# Fitting a helical minibinder to CheW

A histidine on a strand of CheW, a chemotaxis protein from Cyanophyceae, offers hydrogen bonds beside a patch of leucines and aromatic rings. Arginines flank this site, and a 78-residue minibinder with three helices is modelled against it.

Target sequence: MTDSFEADLDSLALPDSSYFLTQVGRRRLAFPSTEIAEVMLVDRSQVLSLPFYQPSLLGVVHVQGQLVPLVTLQVLLEGASGVTREVFNAVQLNASSQLAGIALVIDQLVGNCTAEQLAQDSTIEPFNPEIVPADLWQPRRWIPLAV

Starting binder: DEEKERRAKAINYQSGKSLAYAKGLKDEKLLEKLKKYGDYVKKNVFGGDEEPDKELFEEFIELMEEAVKKYNEWQKKQ

Folding the sequences together gives this model.
């Protein structure tokens, strides 16, 4: 089998890098780039902490005219609660996703990868939005306004 | 302590954005409520001796969301 047929099958990669590659605890997580509205840095001093909610809900910040919950992905995936950084890296999900508008705190952005790289590298996990509980933040914040 | 000061700064920063929206809308009732609840949260939720009042904290959050929603709706009419 020759690699020339791979080029023939689909020589067009996706129009951009298909995934943002991140580190979350011991894991490397890939987020579809189409699901991400923004990659952001959040100063810890700007985070309004929420003492009554699950530990994975770090708090809220304003982002582009929205009050955005910050969810610590490491807590959801590994049970660890070691979020003591002065600056958080986060990926905000766009309005079209099931988790519209929430921001997921990661350890760092590693780079980008293609769908082919994701399929070939078993050390990279695709992000599964079902790991975020639907009731983590009030459901009405995730429902689009009626037109 | 340092943690109390950090939380007060965060309340000021986040409520400040909603205050700007309320000012732009000229919604004086919302503006006064945001100031009053923001002061309450700084004094009592993060630095007080008593258990935090979740209902009042959530009402503060809802006021911030109301300001954002009203401002966004006002912009659509421009």
């Amino acid at each position: 089998m020759t690699d020339s047929f791979e080029a023939d099958l689909d020589s067009l990669a996706l129009p951009d890098s298909s995934y943002f590659l991140t580190q979350v605890g011991r894991r490397r997580l890939a987020f579809p780039s189409t699901e991400i509205a923004e990659v952001m840095l959040v100063d810890r001093s700007q985070v309004l902490s929420l003492p009554f909610y699950q530990p994975s809900l770090l708090g809220v910040v304003h982002v582009q005219g929205q009050l955005v919950p910050l969810v610590t992905l490491q807590v959801l995936l590994e049970g660890a609660s070691g979020v003591t950084r002065e600056v958080f890296n986060a990926v905000q999900l766009n309005a079209s996703s099931q988790l519209a508008g929430i921001a997921l705190v990661i350890d760092q952005l590693v780079g980008n990868c293609t769908a082919e790289q994701l399929a070939q590298d078993s050390t990279i996990e695709p992000f599964n939005p079902e790991i975020v509980p639907a009731d983590l933040w009030q459901p009405r914040r995730w429902i689009p306004l009626a037109v | 302590d340092e943690e109390k000061e950090r939380r007060a700064k965060a309340i000021n920063y986040q409520s400040g954005k909603s205050l700007a929206y309320a000012k732009g809308l000229k919604d004086e009732k919302l503006l006064e409520k945001l100031k009053k609840y923001g002061d309450y949260v700084k004094k009592n939720v993060f630095g007080g001796d008593e258990e935090p009042d979740k209902e009042l904290f959530e009402e503060f959050i809802e006021l911030m969301e109301e300001a954002v929603k009203k401002y966004n709706e006002w912009q659509k009419k421009q």

However plausible, all structures and binding effects here are predicted, not measured.

That histidine, target H62, meets Q14, K17 and S18 on binder helix 1. Binder F46 and F57, on helices 2 and 3, cover the target loop from L48 to F52. Below, residues belong to the binder unless marked as the target's. Each mutant is built from and compared with the parent sequence, the best design so far.

## P52->R and K54->M

Problem: Is the mutant with P52->R and K54->M predicted to gain or lose affinity for the target?

Solution: It loses predicted affinity, so the parent sequence stays. Loop residue P52 and K54 on helix 3 both rest against target F52, whereas the mutant cannot be placed reliably. Removing proline may loosen the loop, but neither mutation is tested alone.

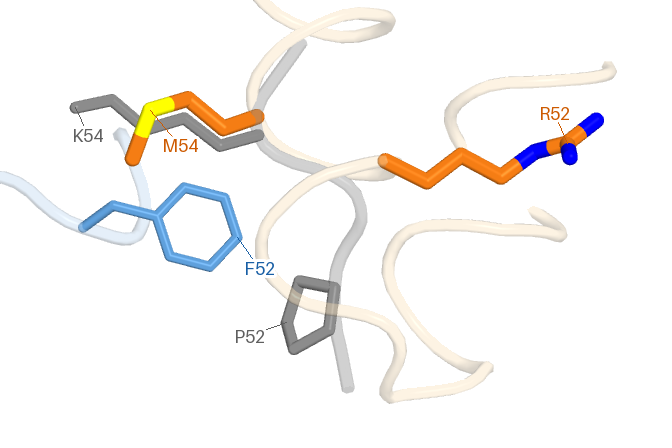
P52->R and K54->M near target F52, with old side chains gray, new ones orange and target residues blue. Here and below, any dashes link polar atoms that lie close in one sampled model; the text counts only contacts that most of the models share.

## S18->A and N72->K

Problem: Do S18->A and N72->K make the modelled association less stable?

Solution: Yes, it is predicted to be less stable, and both are dropped. S18 hydrogen-bonds to target H62, while N72 on helix 3 grazes target G65. The mutant's placement is uncertain. Alanine lacks serine's hydroxyl, which could explain the loss, although the lysine may contribute.

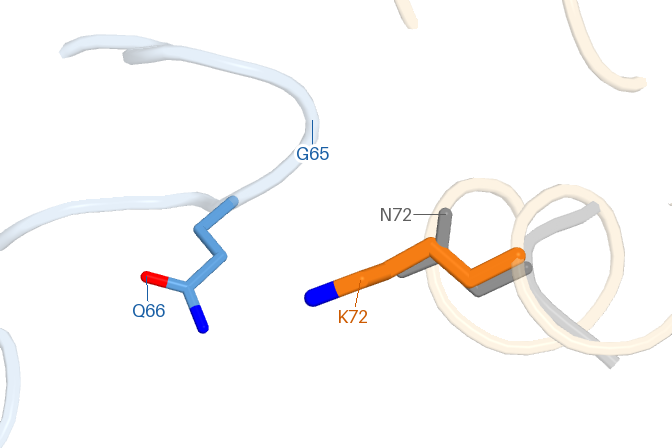
N72->K near target G65 and Q66, with the mutant overlaid on the parent's pose.

## F46->L and K54->Y

Problem: Would F46->L and K54->Y likely compromise the binder's hold?

Solution: Yes, the hold is expected to weaken, so neither is kept. F46 lies against target L48, S49 and P51, and K54 against target F52. No dependable arrangement emerges for the mutant. Leucine may cover the loop less fully than a ring does, or tyrosine may fit poorly at 54.

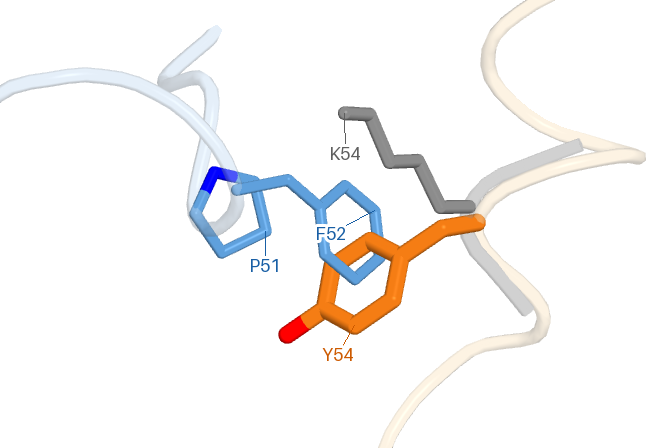
K54->Y near target P51 and F52, with the mutant overlaid on the parent's pose.

## R7->N and Y21->R

Problem: Does the mutant with R7->N and Y21->R retain less predicted affinity than the parent sequence?

Solution: No, it is predicted to hold more, and becomes the parent sequence. On helix 1, R7 only brushes target S49, whereas the shorter N7 hydrogen-bonds to it. Position 21 stays at the fringe of target H62 and G65, and K54 gains contact with target Y53. The new hydrogen bond is a plausible cause, though the gain belongs to the pair.

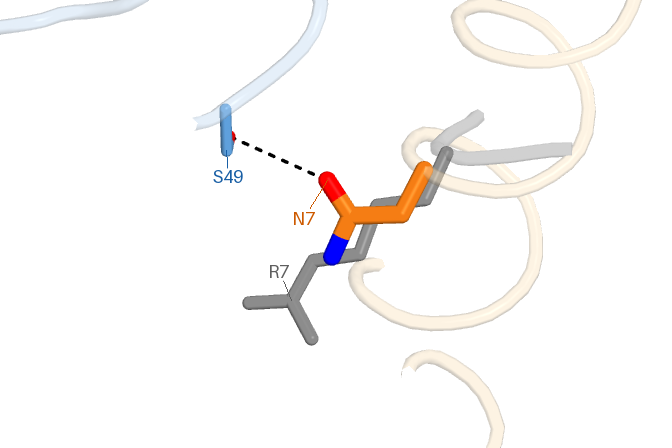
R7->N beside target S49.

## K42->V and I61->L

Problem: Gain, loss or no change in predicted binding from K42->V and I61->L?

Solution: A large predicted loss, and the mutant is set aside. K42 on helix 2 has no lasting target contact, and I61 on helix 3 lightly touches target L48, L50, V60 and L67. The mutant has no trustworthy placement, and these contacts do not explain the loss.

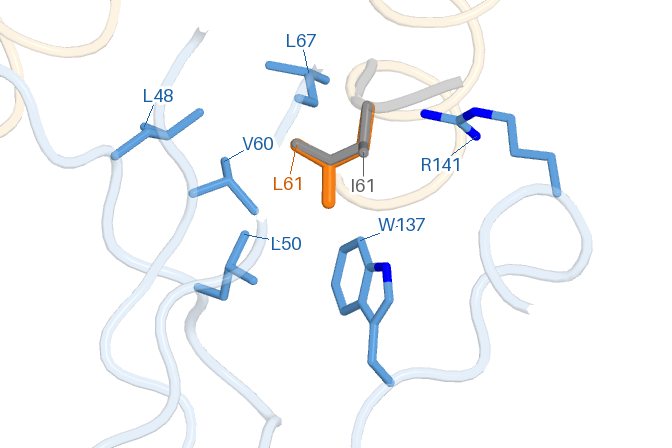
I61->L among target L48, L50, V60, L67, W137 and R141.

## S18->P and K69->A

Problem: Tell me whether the mutant with S18->P and K69->A gains or loses predicted affinity.

Solution: It loses a great deal of predicted affinity and is discarded. S18 bonds to target H62, while K69 on helix 3 has no steady partner on the target. Where the mutant sits is unclear. Proline removes both the hydroxyl and a backbone hydrogen-bond donor, so it probably distorts helix 1 at the interface.

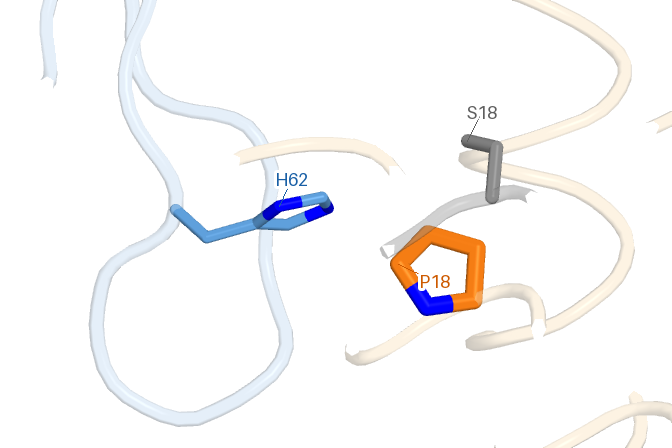
S18->P beside target H62.

## I61->L and E62->D

Problem: Do I61->L and E62->D make the modelled association less stable?

Solution: No, predicted stability is about the same, and the parent sequence stays. L61 settles against target L67, which I61 only grazes. Next to it, the shorter D62 keeps the salt bridge to target R140 but loses glutamate's packing there. Elsewhere, S18 and N72 lose hydrogen bonds to target H62 and G65, respectively, and Q14 loses packing with target Q46. Gains and losses may cancel.

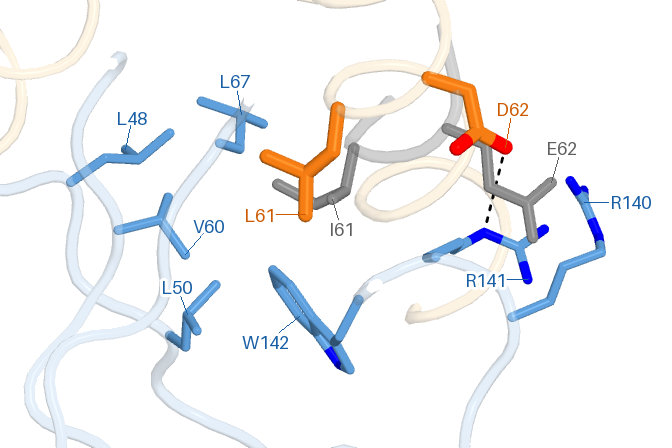
I61->L and E62->D near target L48, L50, V60, L67 and R140.

## A10->D and E62->D

Problem: Would A10->D and E62->D likely compromise the binder's hold?

Solution: Yes, the predicted hold weakens severely, and neither is retained. A10 on helix 1 skims target S45 through L48, and E62 pairs with target R140. The mutant finds no convincing pose. Since E62->D is tolerated alongside I61->L, suspicion falls on D10, which would put a charge where there may be little room or water.

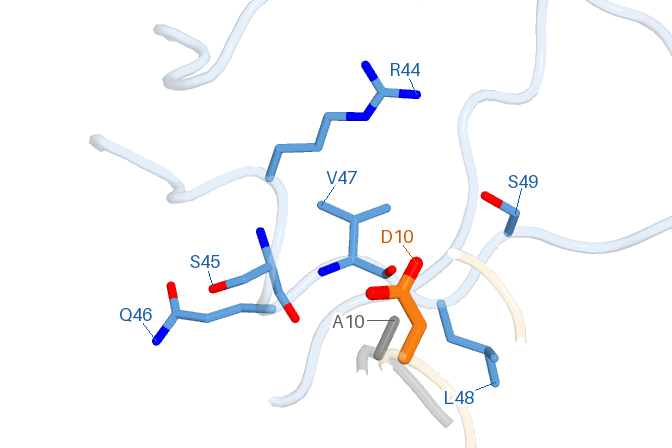
A10->D beside target R44 through S49.

## L31->I and K69->E

Problem: Does the mutant with L31->I and K69->E retain less predicted affinity than the parent sequence?

Solution: No, its predicted affinity rises, and both mutations carry forward. Position 31 on helix 2 makes no steady target contact before or after. E69 forms a salt bridge with target R141, where K69 has no partner. Complementing the arginine's charge probably helps, though an indirect effect of I31 remains possible.

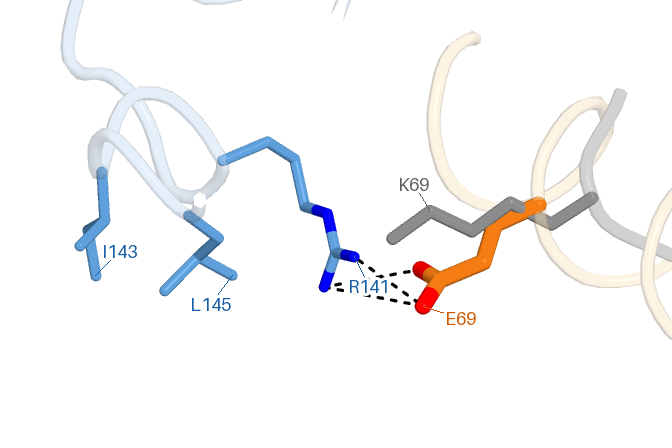
K69->E near target R141, I143 and L145.

## Q14->H and R21->Y

Problem: Gain, loss or no change in predicted binding from Q14->H and R21->Y?

Solution: A large predicted loss, so the parent sequence stands. Q14 hydrogen-bonds to the backbone of target Q46 and H62 and to that histidine's side chain, while nestling against target L48 and V61. R21 is peripheral. The mutant cannot be positioned with confidence, perhaps because a rigid ring cannot reproduce the bonds of glutamine's flexible amide.

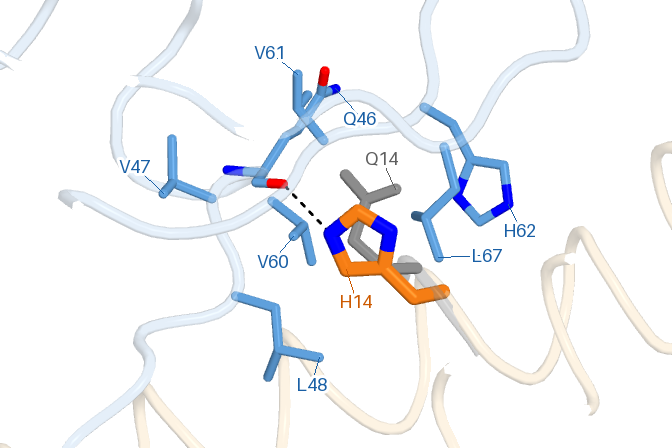
Q14->H among target Q46, L48, V61 and H62.

## Y13->F and Q14->Y

Problem: Tell me whether the mutant with Y13->F and Q14->Y gains or loses predicted affinity.

Solution: Predicted affinity falls sharply, and both are dropped. Y13 leans on and hydrogen-bonds to target Q46, beside the Q14 network. No reliable complex is obtained for the mutant. Phenylalanine lacks the hydroxyl, and tyrosine is probably too bulky at 14, so either could be responsible.

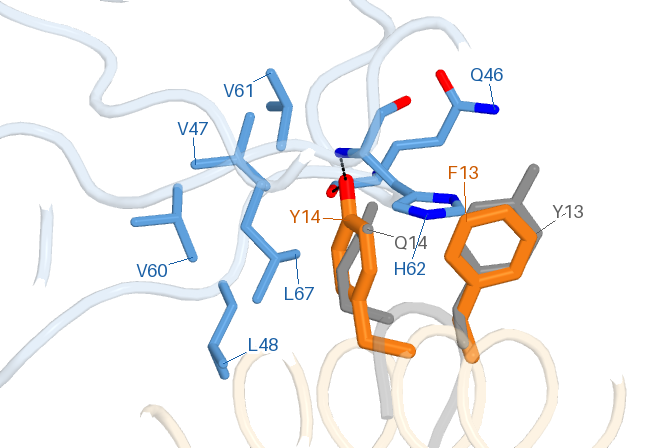
Y13->F and Q14->Y near target Q46, L48, V61 and H62.

## E3->R and V68->A

Problem: Do E3->R and V68->A make the modelled association less stable?

Solution: Yes, it is predicted to be far less stable, and neither is kept. E3 on helix 1 forms a salt bridge with target R44, whereas R3 has no lasting contact. V68 on helix 3 rests on target Q66, but A68 only grazes target G65 and Q66. Lost charge pairing and thinner packing seem to outweigh a new contact between A10 and target L48.

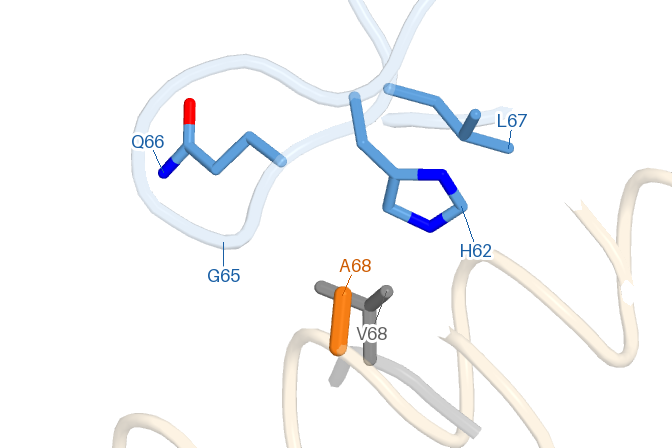
V68->A near target H62, G65, Q66 and L67.

## F60->Y and V68->L

Problem: Would F60->Y and V68->L likely compromise the binder's hold?

Solution: Yes, a much weaker hold is expected, and the parent sequence stays. On helix 3, F60 brushes target L48, a contact Y60 lacks. L68 reaches beyond target Q66 to target H62, G65 and L67, yet Q14 and S18 lose their bonds to the histidine's side chain. The larger leucine may crowd that polar network, although Y60 could also shift the helices.

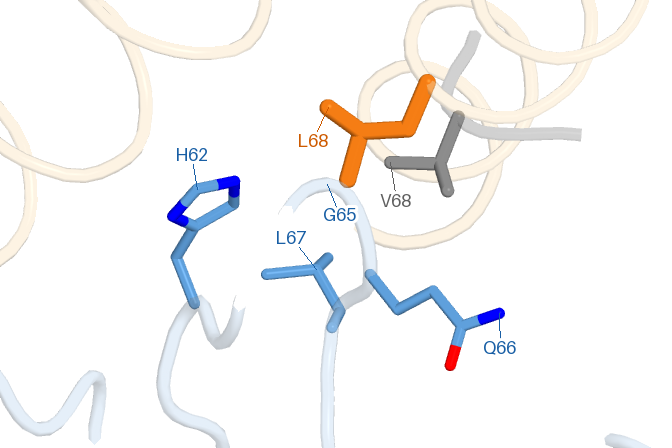
V68->L near target H62, G65, Q66 and L67.

## F60->P and E69->Q

Problem: Does the mutant with F60->P and E69->Q retain less predicted affinity than the parent sequence?

Solution: Yes, it is predicted to retain far less and is discarded. F60 has only marginal contact with target L48, while E69 pairs with target R141. The mutant's pose is unresolved. Proline probably disrupts helix 3, and neutral glutamine cannot form the salt bridge.

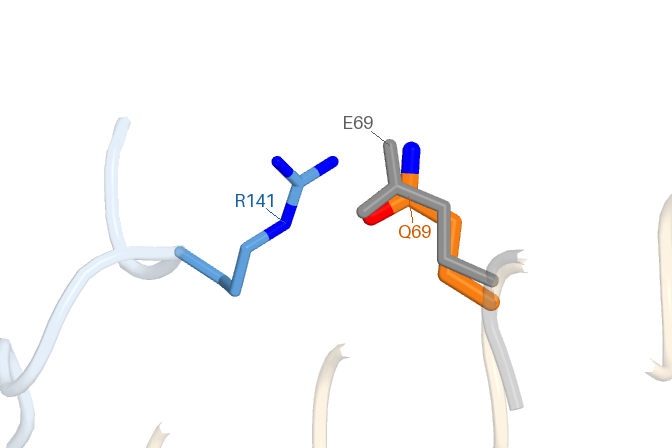
E69->Q near target R141, with the mutant overlaid on the parent's pose.

## Y40->L and I61->L

Problem: Gain, loss or no change in predicted binding from Y40->L and I61->L?

Solution: A large predicted gain, making this the parent sequence. Neither residue at 40, on helix 2, steadily contacts the target. I61 lies against target L50 and W137, whereas L61 meets target L50 and Y53, and E58 loses its hydrogen bond to that tyrosine. The contacts alone do not explain so large a gain. Because I61->L brings no improvement in its earlier pairings, L40 may help by changing how the helices fit together.

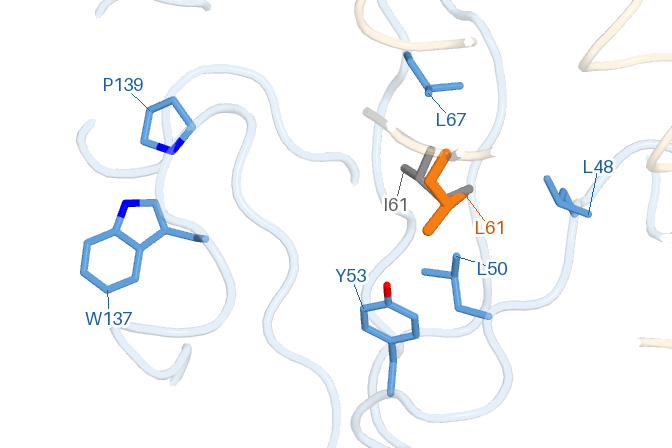
I61->L among target L48, L50, Y53, L67, W137 and P139.

## Q14->H and R21->Y in the new parent sequence

Problem: With L40 and L61 in place, does the mutant with Q14->H and R21->Y gain or lose predicted affinity?

Solution: It again loses much predicted affinity and is rejected. H14 keeps hydrogen bonds to the target's Q46 backbone and H62 side chain, but lacks glutamine's bond to the target H62 backbone. Position 21 remains peripheral. A10 gains contact with target L48 and E58 regains its bond to target Y53, while F46 loses target S49. The missing backbone bond is a plausible cause, though it is not isolated.

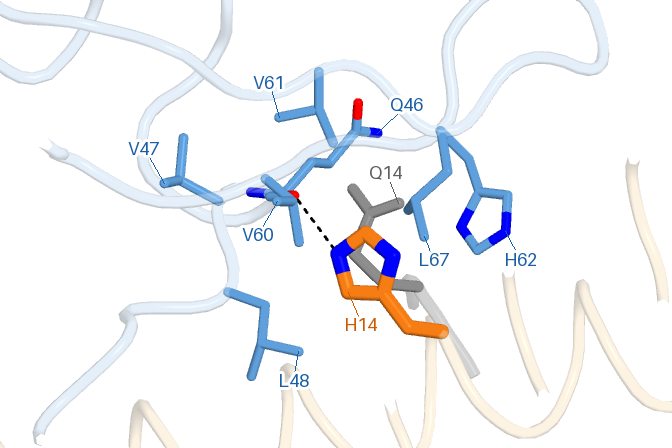
Q14->H near target Q46, L48, V61 and H62.

## The resulting design

The best design is the mutant made by Y40->L and I61->L, which also inherits R7->N, Y21->R, L31->I and K69->E. It is predicted to bind far better than the start, with a confidently modelled interface.

Final binder: DEEKERNAKAINYQSGKSLARAKGLKDEKLIEKLKKYGDLVKKNVFGGDEEPDKELFEEFLELMEEAVEKYNEWQKKQ

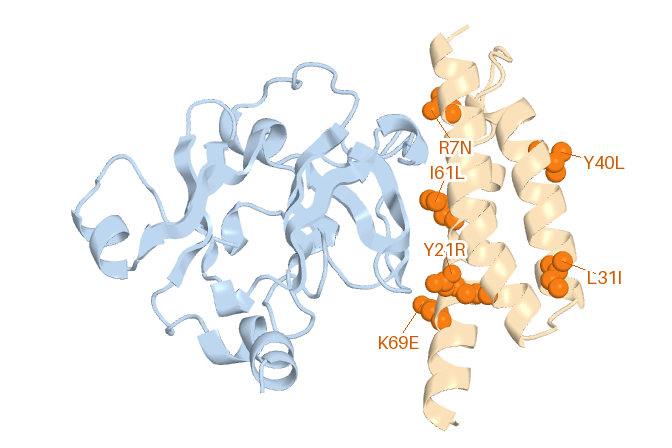
The whole final complex, with the target pale blue, the binder pale orange and side chains that differ from the start as orange spheres.

## What CheW wants from a binder

Around target H62, the predictions favor precise polar partners: glutamine at 14 to reach the backbone, and serine at 18 to bond with the ring. Nearby, they favor keeping a small A10 and an aromatic Y13 against target Q46, and a medium-sized V68 against target Q66.

Over the target loop from L48 to Y53, they favor hydrophobic cover from F46, P52, F57 and L61, the last in company with L40. Acidic side chains suit the flanks, where E3 pairs with target R44, and E65 and E69 pair with target R140 in the final model.

The predictions disfavor rings at 14, aspartate at 10, arginine at 3, shrinking or enlarging V68, and prolines within the contacting helices. Since every mutant carries a pair of mutations, each of these single-position preferences remains an inference.